A nanobody against the DUF6985 domain-containing protein from Capsulimonas faces a chemically mixed site. Nonpolar side chains on the target's strands lie among acidic residues, so a binder must bury hydrocarbon without stranding charges away from water. All structures and binding outcomes here are computational estimates, and none has been measured.

Target sequence: MSERVIQDPVFGTIVGDDGIWEAREPVEFLGRLILLLIDADEKAGPTEHQRQRFREFLEKRDTLKPGLEAAIFQYYQDENEMYRTFLAQDEIGEYLPTLTTPEQIWDLTAPVAIHIPRQSPEDQEDMDCDLAIEWSTSWDVEHGLKTCYRNWEIVAVVMP

Starting nanobody: EVQLVESGGGLVQPGGSLRLSCAASGRTSGISAMGWFRQAPGQEREFVALIIWFLGITDYSDSAKGRFTISRDNAKNTVYLQMNSLKPEDTGVYFCAARRYTLGALDYWGQGTQVTVSS

Here is the predicted structure of the unmutated complex.
């Protein structure tokens, strides 16, 4: 399948393959340059709703850290026992340390992508996620973590 | 598209050291991990070492632990494998690999560099 390249008024140059579009320019978030990915029609590309979510992200990105910190920290505390079953005993202290403050979560996580999902009711589960941030984590290097927003409320923190 | 170029292989005596390098070029934003695998003649390719790019977390095979060190240079998009106390069983072709965090489990591989440990 040929790759498709378009110029989007909001996302800039994006490259699509099989309905998955990637921006050529990385996005700045939390002091890092990360990927921007949009799930959209493979011919028409992104929708105006997706463009609006990204404009809002650019406005809000310097304000999102405290909410993400709290949500990821809570997930870490809640899912600790599950992750202990995936790690060898000699890995737990290094990759799944006990945390006592939410700020410590940033020693274990880093953002890697902004993902704007397709806005189709048939493709969504019970949650209507309209923007997600994907993370690399020390405790799950294979899968990472995904934080999902709906209208700028965090509605899910999941292993993708 | 990511291109990986290995260097630093060669012939070394048992007990010696080598430092392998792997430079990534092309669409390197989004590289989430880089690592090393090796293959001896007649054997399957085996894991040697991995570094998680943004966090700097490293993982090693049992045979590499204590002798090999993986490291990175973010500015050059380069990963290194320092191999010490080399043994004849370390002989093989060493491949650099990278995972780009995009829309699937796409892995990129270099052409490989030969490491020969022999008297």
């Amino acid at each position: 399948m040929s790759e498709r390249v378009i110029q989007d008024p909001v996302f800039g140059t994006i490259v699509g393959d099989d309905g998955i579009w990637e921006a050529r320019e990385p996005v700045e978030f939390l002091g890092r340059l990360i990927l921007l990915l949009i799930d959209a029609d493979e011919k028409a590309g992104p929708t105006e709703h997706q463009r609006q979510r990204f404009r809002e992200f650019l406005e809000k990105r310097d304000t999102l850290k405290p909410g993400l910190e709290a949500a990821i920290f809570q997930y870490y505390q809640d899912e600790n026992e599950m992750y202990r079953t995936f790690l060898a005993q000699d890995e737990i202290g290094e990759y799944l340390p006990t945390l006592t403050t939410p700020e410590q979560i940033w020693d274990l996580t880093a953002p890697v992508a902004i993902h704007i999902p397709r806005q189709s009711p048939e493709d969504q589960e019970d949650m209507d996620c309209d923007l997600a941030i994907e993370w690399s984590t020390s405790w799950d290097v294979e899968h990472g973590l995904k934080t999902c927003y709906r209208n700028w409320e965090i509605v899910a923190v999941v292993m993708p | 598209e990511v291109q990986l170029v290995e260097s630093g292989g060669g012939l070394v005596q048992p007990g010696g050291s080598l430092r392998l390098s792997c430079a990534a070029s092309g669409r390197t934003s989004g590289i989430s991990a880089m690592g090393w695998f090796r293959q001896a003649p007649g054997q399957e390719r085996e894991f040697v070492a991995l570094i998680i790019w943004f966090l700097g977390i490293t993982d090693y095979s049992d045979s590499a632990k204590g002798r090999f060190t993986i490291s990175r240079d973010n500015a050059k998009n380069t990963v290194y494998l320092q191999m010490n106390s080399l043994k004849p069983e370390d002989t093989g072709v060493y491949f650099c690999a990278a995972r780009r965090y995009t829309l699937g489990a796409l892995d990129y591989w270099g052409q490989g560099t030969q490491v020969t440990v022999s008297s």

Numbering runs sequentially along each chain, not by an antibody scheme. Each round makes substitutions in the reference, the best binder so far.

## Round 1: G30D and I57L

Binder Gly30, in CDR1, grazes target Leu35, while Ile57, in CDR2, rests on target Tyr95 and Ser138. In predicted binding, G30D with I57L is a large step backward. No reliable pose emerges, and the cost cannot be assigned to either substitution.

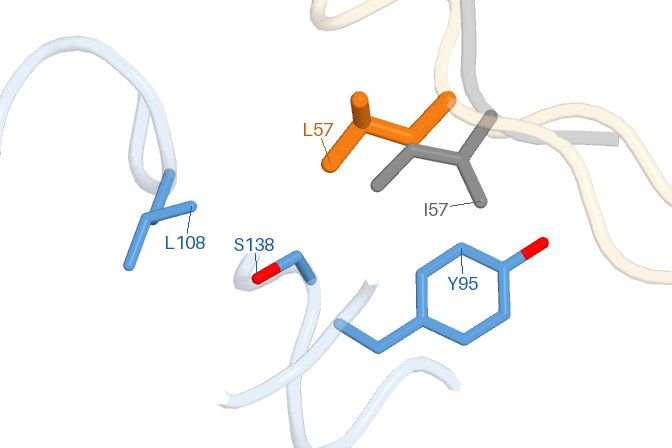
I57L near target Tyr95, Leu108 and Ser138, with the old side chain gray, the new one orange and target residues blue. Each close-up shows one of several predicted models, with close polar atoms joined by dashes; the text counts only contacts that most of the models share.

## Round 2: Y101I

Tyr101, in the binder's CDR3, packs against target Val112. With Y101I, predicted binding weakens. The complex is too uncertain to show new contacts, but the smaller side chain may cover this surface less well in the starting design.

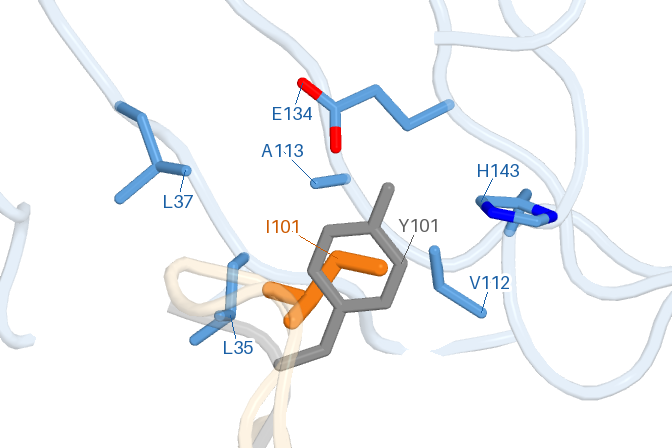
Y101I near target Leu35, Leu37, Val112 and Glu134.

## Round 3: G30Y and T102S

Binder Gly30 lies at the edge of target Leu35, and Thr102, in CDR3, has no stable partner. Our model suggests that G30Y with T102S greatly hinders recognition, leaving no dependable pose. Both variants that replace Gly30 fare poorly, hinting at limited room or a need for flexibility, though each carries another substitution.

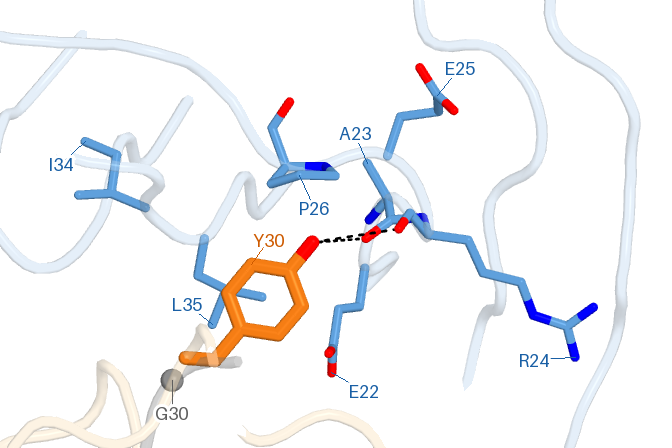
G30Y near target Arg24, Pro26, Ile34 and Leu35.

## Round 4: S32T

Binder Ser32, in CDR1, makes no lasting contact. S32T yields a binder predicted to be about equivalent to the reference, and is not retained. Threonine reaches target Val112, but its added methyl group apparently buries too little to matter.

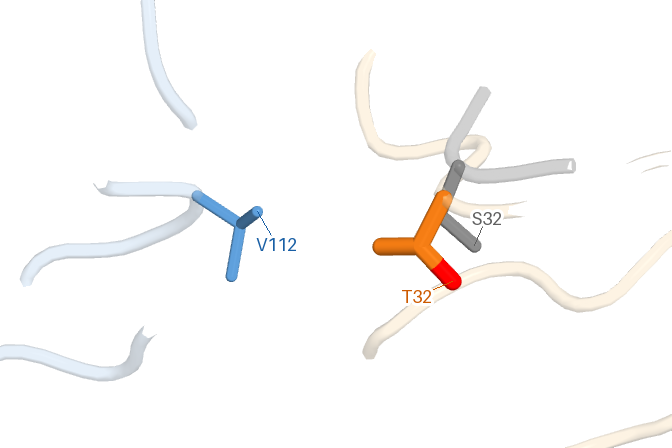
S32T beside target Val112.

## Round 5: L55I

Binder Leu55, in CDR2, nestles among target Leu108, Thr109, Ala110, Ser136 and Thr137. The computed effect of L55I on binding is strongly unfavorable, and the binder cannot be placed with confidence. Isoleucine has the same volume but branches nearer the backbone, suggesting that this spot selects for shape.

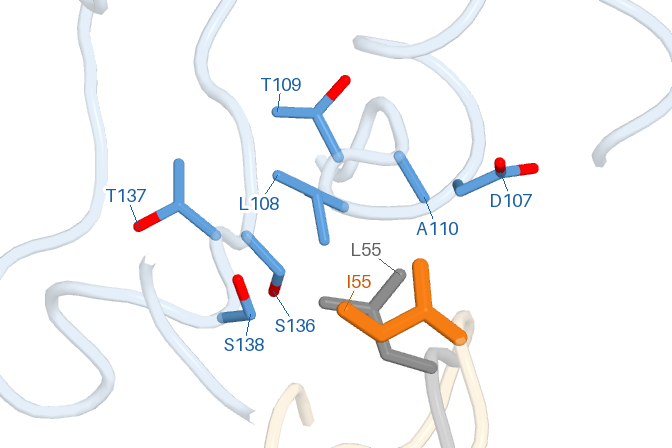
L55I among target residues Asp107 to Ala110 and Ser136 to Ser138.

## Round 6: F54I and Y101H

Binder Phe54, in CDR2, lies against target Arg32 and Val112, the latter shared with binder Tyr101. For predicted binding, F54I with Y101H is a major setback. No credible pose remains. Removing one ring and making the other more polar may weaken the cover over Val112, but the effects are inseparable.

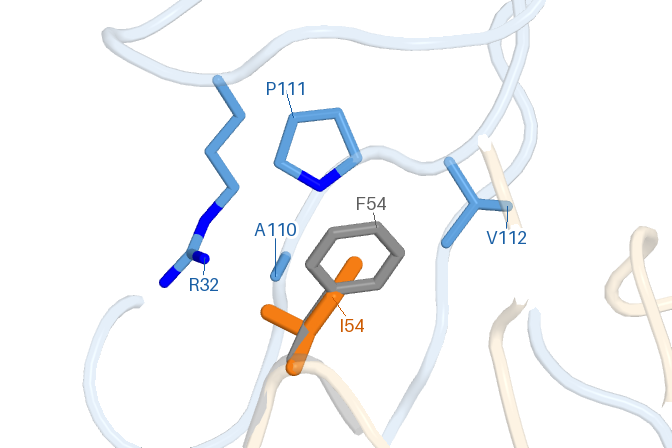
F54I near target Arg32, Ala110, Pro111 and Val112.

## Round 7: S29L and R99Y

Binder Ser29, in CDR1, brushes target Leu35, and Arg99, in CDR3, brushes target Glu142. With S29L and R99Y, predicted binding improves, and this variant becomes the reference. Leu29 packs against target Pro26, Ile34 and Leu35, whereas Tyr99 only skims target Val141 and Glu142. Binder Thr102 also gains target Leu37. Burial of nonpolar surface by leucine is a plausible reason, although neither substitution is tested alone.

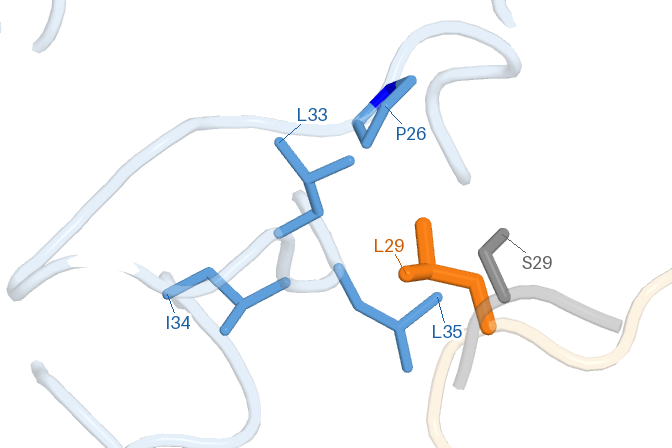
S29L near target Pro26, Leu33, Ile34 and Leu35.

## Round 8: Y101I

Binder Tyr101 still rests on target Val112. Our model suggests that Y101I now enhances recognition, and it is carried forward. Ile101 keeps Val112 and adds target Glu134, while binder Thr102 loses target Leu37. The reversal from round 2 implies a dependence on Leu29, Tyr99 or both, which may seat the loops so that a compact side chain fits.

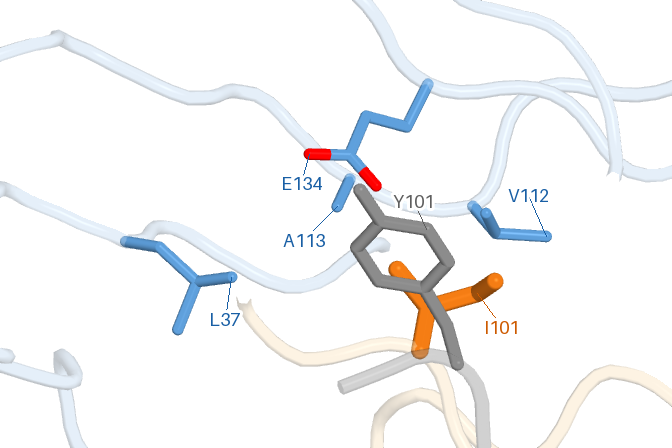
Y101I near target Leu37, Val112, Ala113 and Glu134.

## Round 9: I57L and L103D

Binder Ile57 contacts target Tyr95, and Leu103, in CDR3, contacts target Ile20, Asp39 and His115. Together, I57L and L103D yield a binder predicted to be looser than the reference. Leu57 shifts to target Ser138, and Asp103 has no stable partner. Gains by binder Phe54, Tyr99 and Thr102 do not compensate. A carboxylate probably suits the neighborhood of Ile20 and Asp39 poorly, though I57L may share the cost.

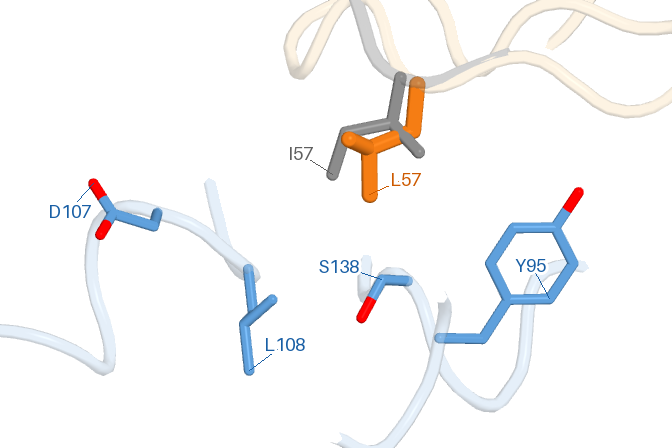
I57L near target Tyr95, Asp107, Leu108 and Ser138.

## Round 10: L103I and D107Y

Binder Leu103 meets target Ile20, Asp39 and His115, while binder Asp107, also in CDR3, has no persistent contact. The computed effect of L103I with D107Y on binding is roughly null, so the reference stands. Ile103 keeps only Ile20, and Tyr107 finds no partner. Binder Phe54 gains target Ala110, but binder Thr58 loses its backbone hydrogen bond to target Tyr95. Nonpolar contact with Ile20 may be sufficient here.

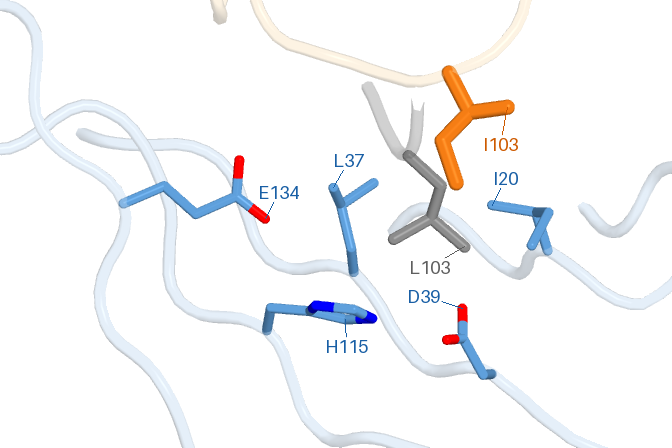
L103I near target Ile20, Leu37, Asp39 and His115.

## Round 11: L103E

The same binder leucine, against target Ile20, Asp39 and His115, now changes alone. In predicted binding, L103E is a long step backward, with no trustworthy pose. Glutamate likely sacrifices hydrophobic packing while bringing negative charge toward target Asp39, consistent with round 9.

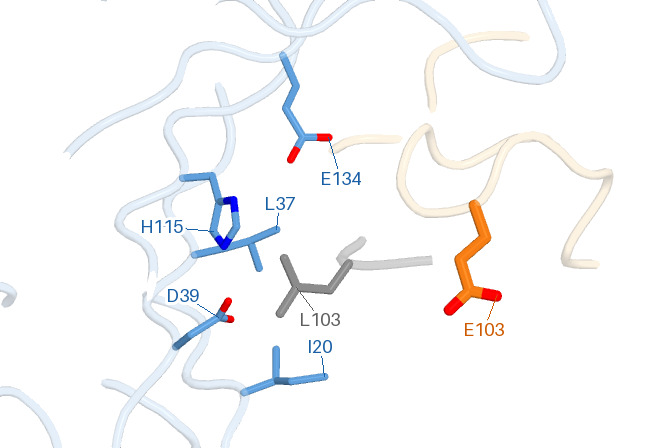
L103E laid onto the reference pose, near target Ile20, Asp39, His115 and Glu134.

## Round 12: D59F

Binder Asp59, in CDR2, packs against and hydrogen-bonds to target Tyr95, and sits near the like charge of target Glu91. With D59F, predicted binding improves, giving a new reference. Phe59 spreads over target Gly93, Glu94, Tyr95 and Val141. Binder Phe47, in the framework, gains target Ile92, and binder Tyr99 and Thr102 gain target Glu142 and Leu37, respectively. Broader packing and relief of repulsion appear to outweigh the lost hydrogen bonds from binder positions 58 and 59.

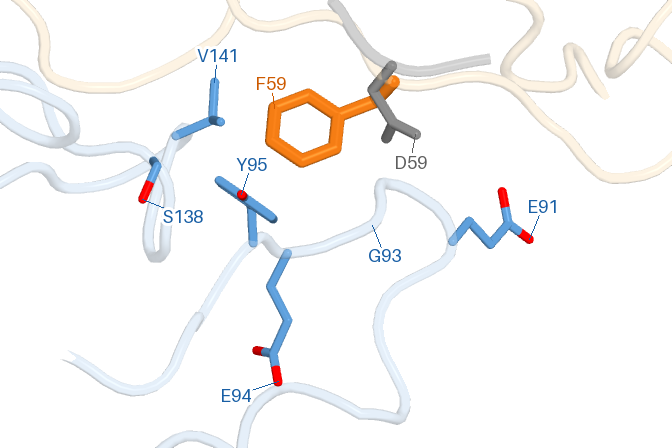
D59F near target Glu91, Gly93, Glu94, Tyr95 and Val141.

## Round 13: S32T and T102G

Binder Ser32 just reaches target Val112 and Ser136, and Thr102 leans on target Leu37. Our model suggests that S32T with T102G enhances recognition, and both are retained. Thr32 packs against Val112, while Gly102 only grazes target Glu22, Leu35 and Leu37. Binder Leu103 gains target Val15 and Asp17, and Tyr99 gains target Ile92. Glycine may let CDR3 settle closer, but the neutral result for S32T came in an earlier background, so credit remains shared.

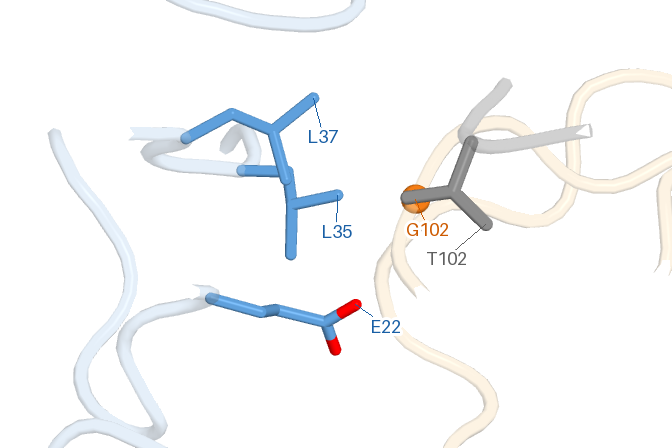
T102G near target Glu22, Leu35 and Leu37.

## Round 14: I52L

Binder Ile52, in CDR2, abuts target Val141. I52L yields a binder of about the same predicted affinity and is not adopted. Leucine preserves the contact, although binder Phe54 loses a backbone hydrogen bond to target Arg32. This position seems less sensitive to branching than position 55.

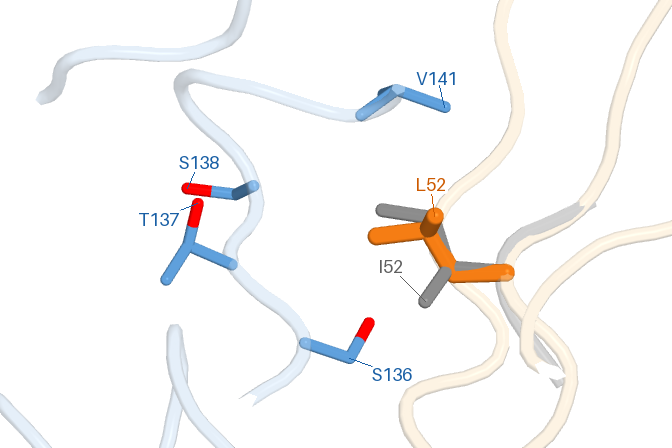
I52L near target Ser136, Thr137, Ser138 and Val141.

## Round 15: L29S and L106T

Binder Leu29 covers target Pro26, Ile34 and Leu35, and Leu106, in CDR3, lightly contacts target Glu142. The computed effect of L29S with L106T on binding is strongly unfavorable. The binder adopts a different pose, in which neither new residue holds a contact. Loss of a hydrophobic anchor at position 29 would agree with round 7, though L106T may contribute.

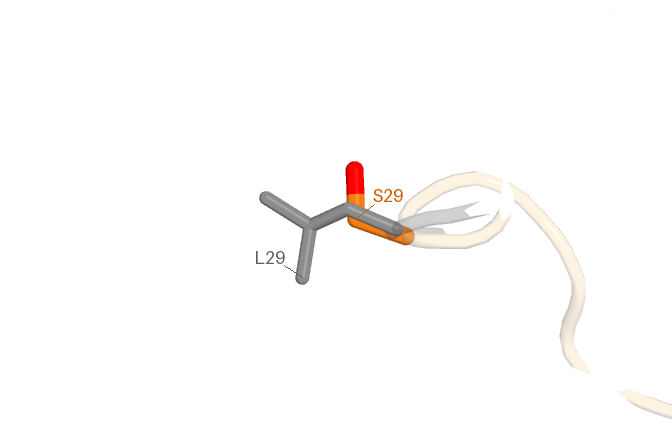
L29S with the reference laid onto the variant's pose, where no target residue is close enough to draw.

## Round 16: L29I and L103S

Binder Leu29 sits on target Pro26, Ile34 and Leu35. Leu103 now contacts target Val15, Asp17, Ile20 and Glu22, with a backbone hydrogen bond to Glu22. In predicted binding, L29I with L103S falls far behind the reference. Ile29 loses Ile34, Ser103 holds no contact, and binder Tyr99 loses target Ile92. A salt bridge gained between binder Arg27 and target Glu22 does not compensate. Reduced packing at either substituted position could be responsible.

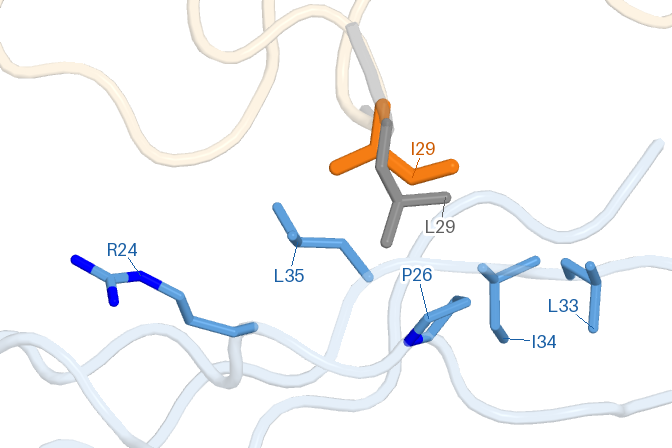
L29I near target Arg24, Pro26, Ile34 and Leu35.

## The final design and what the target favors

The best design comes from round 13 and carries S29L, S32T, D59F, R99Y, Y101I and T102G. It has a confidently modelled interface and is predicted to bind far better than the starting nanobody.

Final nanobody: EVQLVESGGGLVQPGGSLRLSCAASGRTLGITAMGWFRQAPGQEREFVALIIWFLGITFYSDSAKGRFTISRDNAKNTVYLQMNSLKPEDTGVYFCAAYRIGLGALDYWGQGTQVTVSS

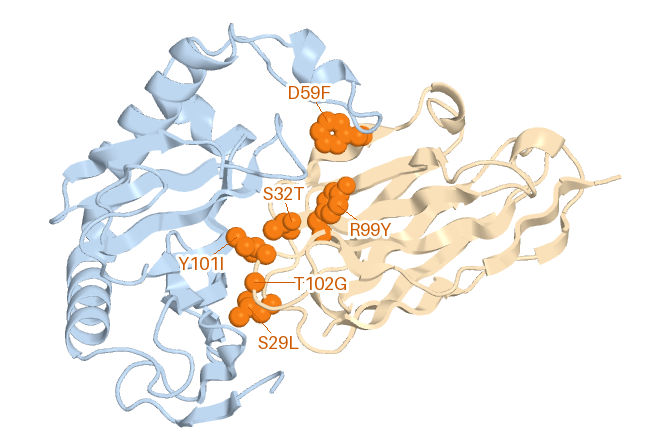
The final complex, with the target pale blue, the binder pale orange and side chains that differ from the start as orange spheres.

The predictions favor well-fitted nonpolar side chains across all the CDRs. Substitutions made alone support leucine at binder position 55, against target Leu108 to Ala110, and phenylalanine at 59, against the loop around target Tyr95. They also support isoleucine at 101, on target Val112, but only in the background containing Leu29 and Tyr99. Position 103 favors an aliphatic side chain toward target Ile20, and position 52 accepts either isoleucine or leucine against target Val141.

Paired substitutions suggest, less firmly, keeping binder Leu29 on the target patch of Pro26, Ile34 and Leu35, Phe54 and Thr32 on target Val112, Tyr99 near target Ile92, and glycine at 30 and 102. Binder Arg27 and Arg100 form modelled salt bridges with target Glu3 and Glu22, respectively, though their value is untested.

The predictions disfavor isoleucine at binder position 55, acidic residues at 103, aspartate at 59 near target Glu91, and probably serine at 29 or 103.